# Mutations in a minibinder against a SLAP domain-containing protein

Target, a SLAP domain-containing protein from Bacillales: MQQLQFEASWDKALAAEDRLEIKRIFDETKRHDQSDIVFTPIREANNHEEALLVTVLVHNFTNESLSFQNTRLLYSIQGEVIAEETFTLPALSIPHKTSMPWTFIFPKGSYQQQSDIVNGHIRLI

Starting binder, 64 residues: SNDDFAELLFEKAKKVDDDIENVWYAKDNGGDVYWFDFKNGQSVFMRGEIKSEEDVDKIVKQLE

The site spans target helix residues, including W10, K12, A13 and D18, and strand residues, including R43, L53 and T103. Binder strand 3 makes a backbone hydrogen bond to target T103, while strands 1 and 2 add aromatic side chains. All structures and binding outcomes here are computed, not measured.

Each round mutates the parent sequence, meaning the best design so far, and is compared with it. Residues belong to the binder unless marked as the target's.

## Round 1: W24S+V44I

With W24S+V44I applied, predicted binding is reduced. In the parent sequence, W24 on strand 1 covers target N46, N47 and L53, and V44 on strand 3 sits against target S9, W10 and A13. The variant has no reliable pose, and either the lost ring or the larger branched side chain could be responsible.

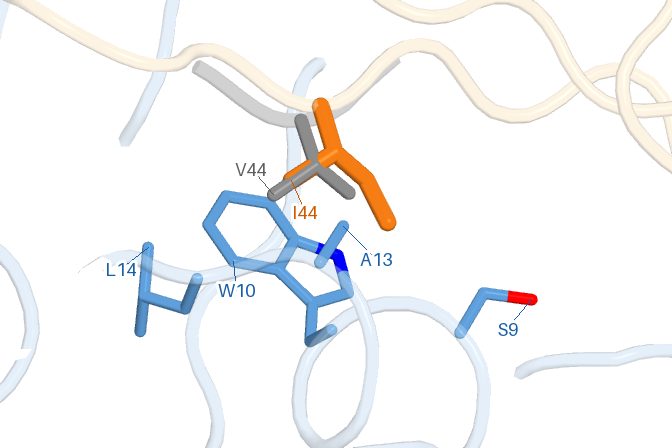
V44I near target S9, W10, A13 and L14, with the old side chain gray, the new one orange and target residues blue. Only one of the repeated predictions is pictured each time, with dashes for its possible hydrogen bonds; some don't hold up in repeat predictions, and the text doesn't count them.

## Round 2: V44W

Once V44W is made, the modelled interaction is undermined, and the binder cannot be placed with confidence. A rigid indole probably fits poorly where valine meets target S9, W10 and A13.

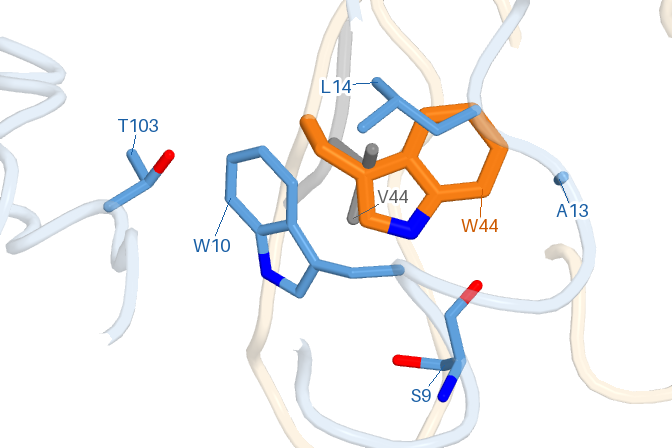
V44W beside target S9, W10, A13 and L14.

## Round 3: F38D+S43N

The F38D+S43N variant is predicted to bind more weakly than the parent sequence, and its pose is uncertain. F38 on strand 2 ordinarily rests on target S9 and A13, while the S43 backbone bonds to target T103. Replacing a packing ring with a charge may be costly, though the mutations are not tested separately.

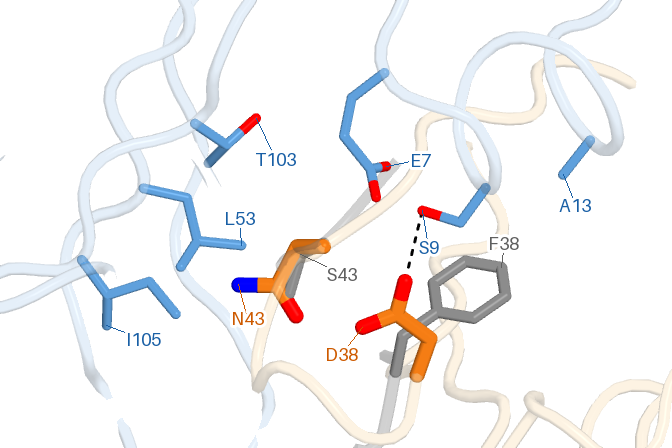
F38D+S43N with target S9, A13, T103 and I105.

## Round 4: A26Q+L63F

If you make A26Q+L63F, predicted binding goes up. On strand 1, Q26 hydrogen bonds to the backbone of target N46, where alanine has no steady contact. On helix 2, F63 lies against target K12 and A13, which leucine only grazes. Q62 also gains a bond to the target K12 backbone, while Q42 leaves target W10. Either mutation may help through its longer reach, and both are carried forward.

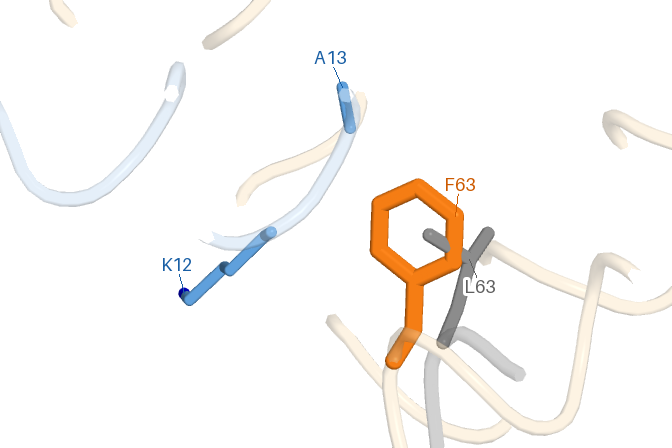
L63F beside target K12 and A13.

## Round 5: W24Y+V44L

With W24Y+V44L applied, binding is expected to be greatly reduced, and no dependable pose emerges. Both mutations look conservative, but they reshape side chains that fit against the target: W24 at target N47 and L53, and V44 around target W10 and A13. Shape seems to matter at one or both positions.

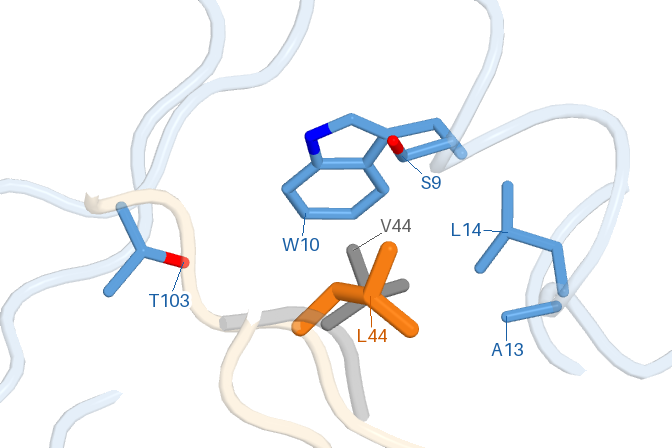
V44L near target S9, W10, A13 and L14.

## Round 6: F63V

Once F63V is made, the computed interaction is weakened. Valine only brushes target K12, giving up the ring's packing on target K12 and A13, and Q62 loses its hydrogen bond. This single mutation supports a contribution from F63 in round 4.

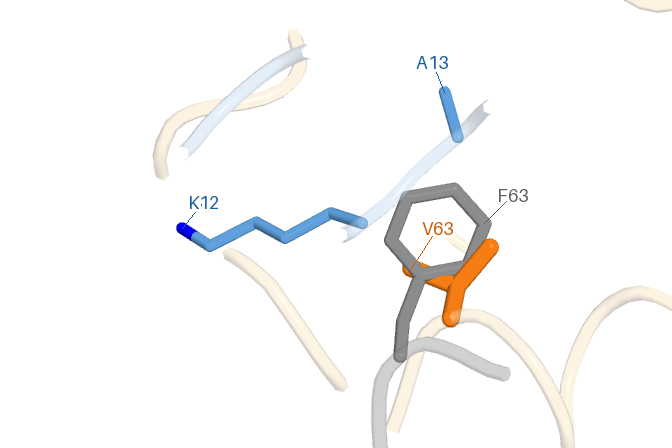
F63V with target K12 and A13.

## Round 7: R47T

The R47T variant is predicted to be a much stronger binder and becomes the parent sequence. On strand 3, R47 forms a salt bridge with target D18 but lies close to the positive target R43. Threonine keeps the backbone bond and packing with target D18 and adds another hydrogen bond to it. A short polar contact free of repulsion appears to be worth more than the salt bridge.

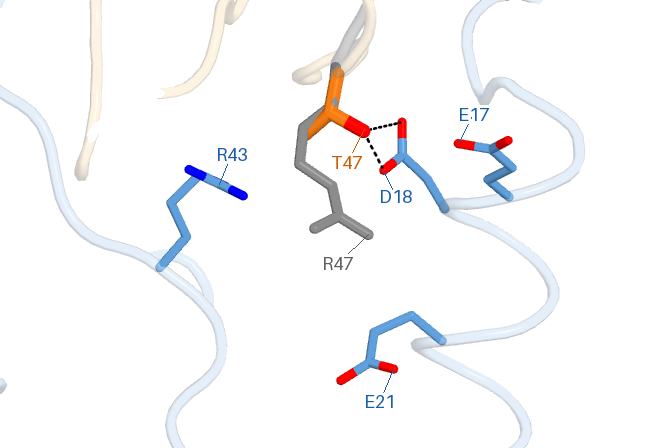
R47T among target E17, D18, E21 and R43.

## Round 8: F36D+F45E

If you make F36D+F45E, predicted binding drops sharply, leaving no trustworthy pose. F36 on strand 2 normally contacts target A13, and F45 on strand 3 nestles among target W10, D18, I42, R43 and T55. Carboxylates are costly to strip of water and probably cannot replace this packing.

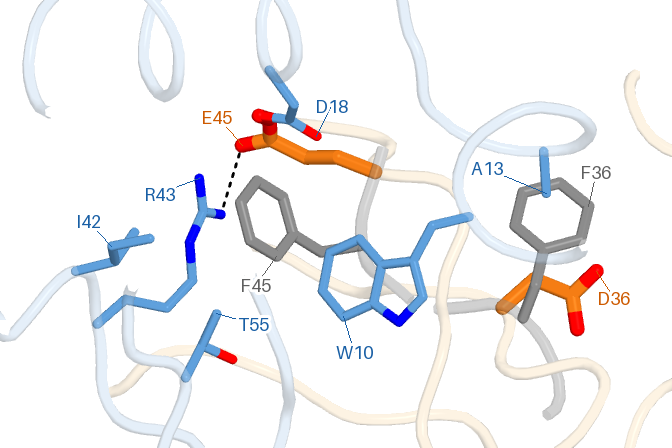
F36D+F45E with target W10, A13, D18, I42, R43 and T55.

## Round 9: G31K

With G31K applied, predicted binding is maintained. Glycine has no steady contact from this strand 2 position, whereas lysine forms a salt bridge with target E17. Losses elsewhere may offset it: D19 parts from target K12, F38 from target A13 and N40 from target E7. The mutation is not kept.

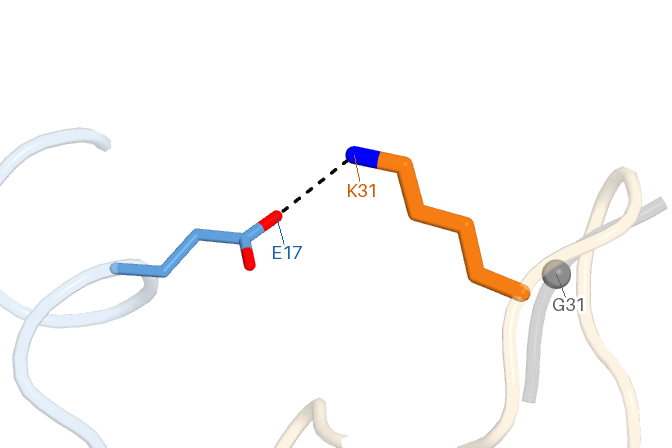
G31K beside target E17.

## Round 10: D19Q+V44K

Once D19Q+V44K is made, the modelled interaction is about as strong as in the parent sequence, which is retained. Loop residue 19 loses its salt bridge with target K12. K44 loses some of valine's packing but still touches target W10 and bonds to the backbone of target K12 and A13. Its flexible stem and polar tip may let it fit where tryptophan does not.

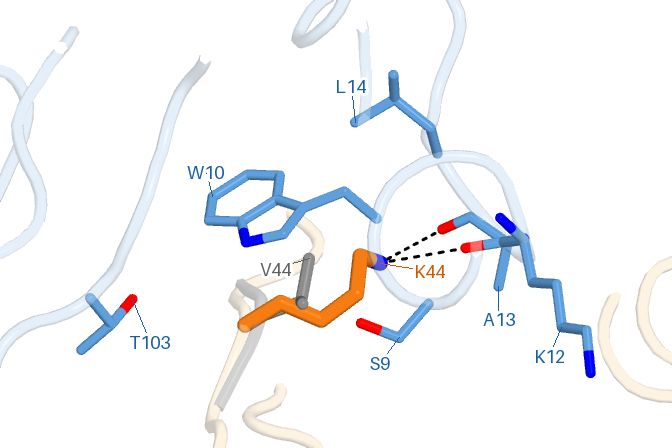
V44K near target W10, K12 and A13.

## Round 11: D28M+T47E

The D28M+T47E variant is predicted to bind far more weakly. On strand 1, M28 gives up the salt bridge with target R43. E47 forms its own bridge to that arginine but brings negative charge next to target D18, and Q26 loses its bond to target N46. Both the repulsion and the lost contacts plausibly contribute.

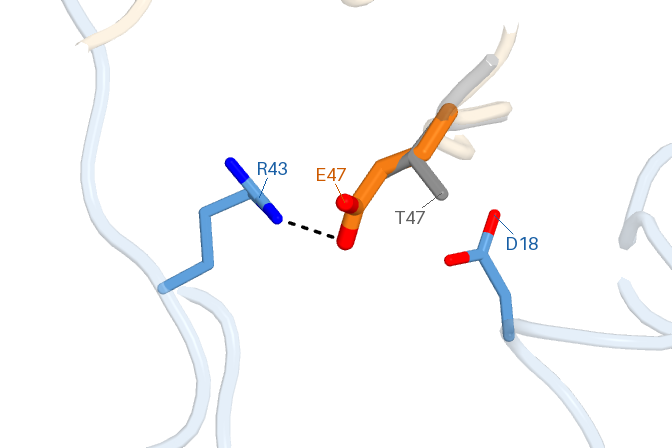
T47E with target D18 and R43.

## Round 12: F45D+M46F

If you make F45D+M46F, computed binding goes down steeply. D45 pairs with target R43 but abandons target W10, D18, I42 and T55. Next door, F46 rests on target A15, which methionine only skims. The new contacts apparently cannot make up for the broad packing of F45.

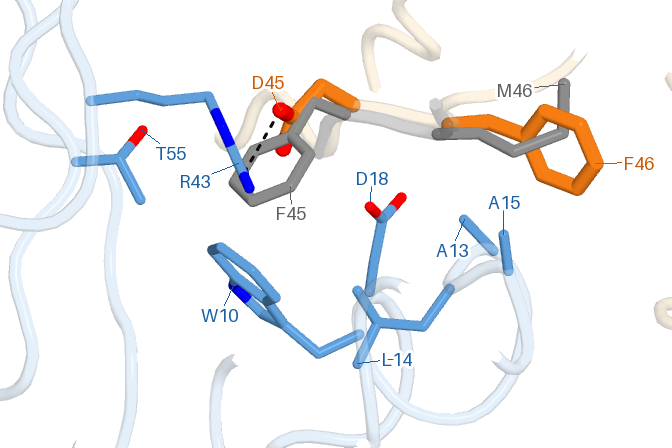
F45D+M46F among target W10, A15, D18, R43 and T55.

## Round 13: Q26A+Q62K

With Q26A+Q62K applied, binding is expected to be maintained, and the parent sequence stays. A26 loses the bond to target N46, while K62 bonds to the backbone of target A13 and L14 instead of target K12. Either Q26 contributes little or K62 compensates for it.

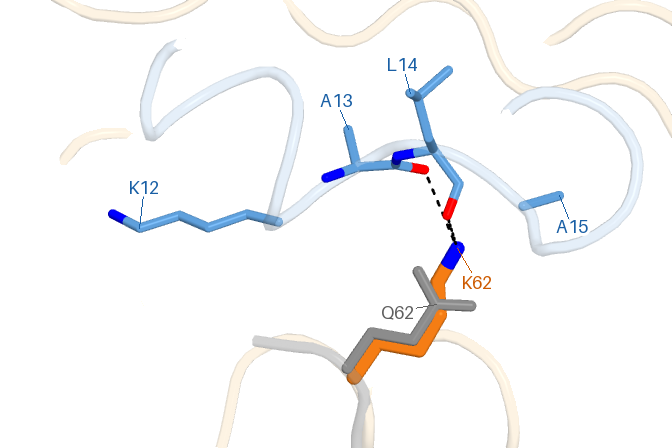
Q62K beside target K12, A13, L14 and A15.

## Round 14: F45D+F63M

Once F45D+F63M is made, the predicted interaction is severely undermined, with no reliable pose. The binder loses both the ring between target W10 and R43 and the ring on target K12 and A13. This agrees with earlier losses involving these positions, without showing each one's share.

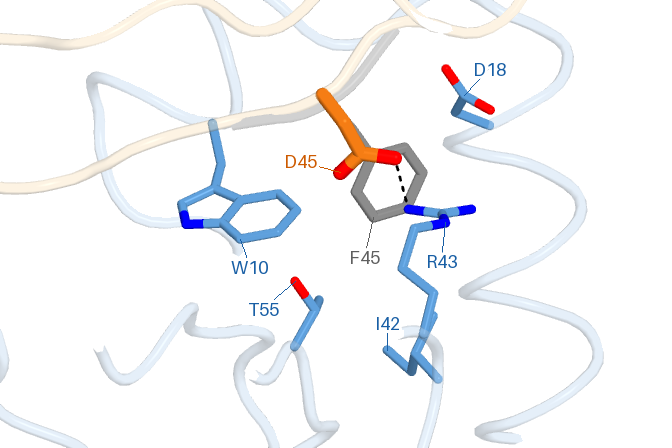
F45D with target W10, D18, I42, R43 and T55.

## Round 15: D17T+F63I

The D17T+F63I variant is modelled as a much weaker binder. In the parent sequence, loop residue D17 forms a salt bridge with target K12, and F63 leans on that same lysine. Neither replacement holds a steady contact and the pose changes, suggesting that this grip helps orient the binder.

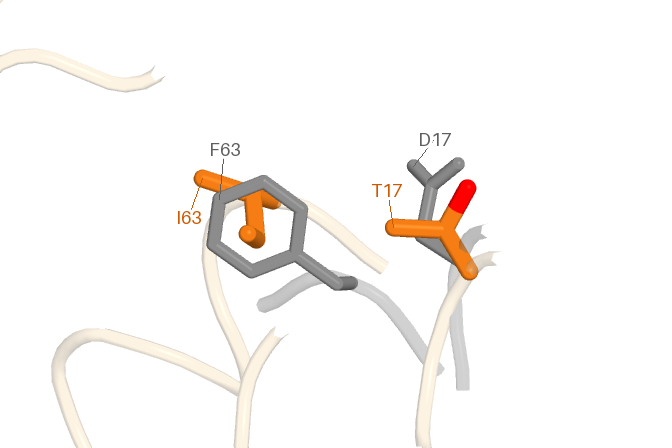
D17T+F63I, with the old binder laid onto the new pose and no target residue close enough to draw.

## Round 16: T47Y

If you make T47Y, predicted binding falls a long way. Tyrosine keeps the backbone bond to target D18 and gains a hydrogen bond to target R43, but loses threonine's other bond and packing with target D18. That close fit seems to be the more valuable contact.

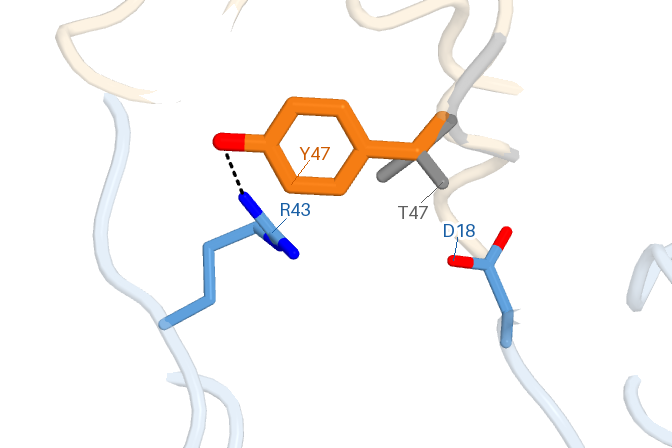
T47Y near target D18 and R43.

## Round 17: F36Q+F63Y

With F36Q+F63Y applied, computed binding is about unchanged, and neither mutation is kept. Q36 still lies against target A13 and adds a bond to its backbone, while Y63 makes only light contact with target K12 and A13. New contacts from D17 to target K12 and from Q62 to target L14 may help balance the looser ring.

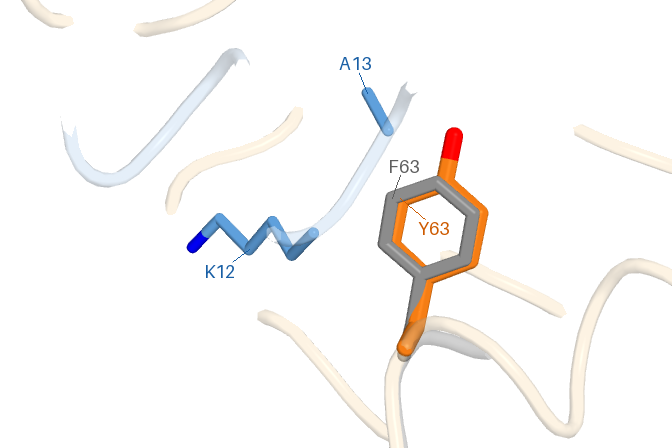
F63Y beside target K12 and A13.

## Round 18: N40K+S43V

Once N40K+S43V is made, the predicted interaction is strengthened, and both mutations are kept. V43 retains the backbone bond to target T103 and adds packing on target T103 and I105. Loop residue 40 loses its bond to target E7 and most contact with target A91, while Q42 trades its bond to the target T103 backbone for bonds to target E7 and S9. Valine suits both a strand and a nonpolar neighbour, but its effect is not isolated from that of N40K.

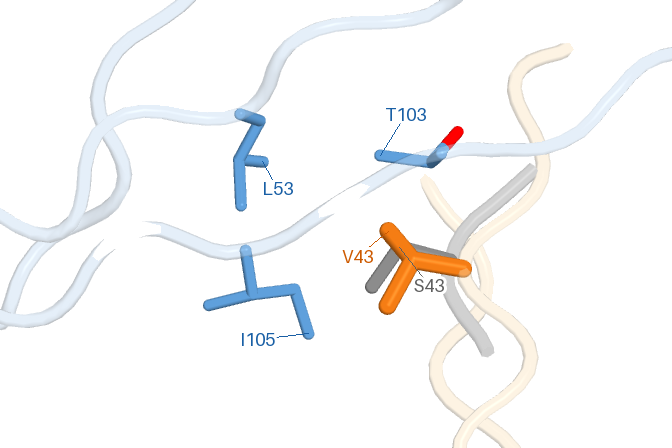
S43V with target L53, T103 and I105.

## The best design and what the target wants

The best design carries A26Q+N40K+S43V+R47T+L63F and is predicted to bind far better than the start, with a confidently modelled interface.

Final sequence: SNDDFAELLFEKAKKVDDDIENVWYQKDNGGDVYWFDFKKGQVVFMTGEIKSEEDVDKIVKQFE

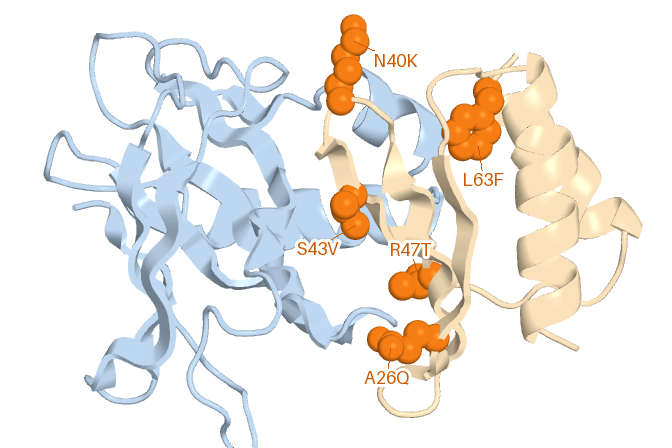
The final complex, with the target pale blue, the binder pale orange and side chains that differ from the start as orange spheres.

The predictions favor an interface centred on strand 3: valine at 43 against target T103 and I105, valine at 44 against target W10 and A13, phenylalanine at 45 between target W10 and R43, and a small, polar threonine at 47 on target D18. Around this core, the best design keeps rings at 24, 35, 38 and 63, with aspartates at 17 and 28 pairing with target K12 and R43, respectively. Lysine at 44 and glutamine at 36 appear tolerable in the combinations tried.

The predictions disfavor tryptophan at 44, valine at 63, and arginine or tyrosine at 47. Paired mutations also argue against acids in place of the interface phenylalanines, glutamate at 47, and leucine or isoleucine at 44. Overall, they favor close packing and well-placed hydrogen bonds over an extra salt bridge, especially one that brings like charges together.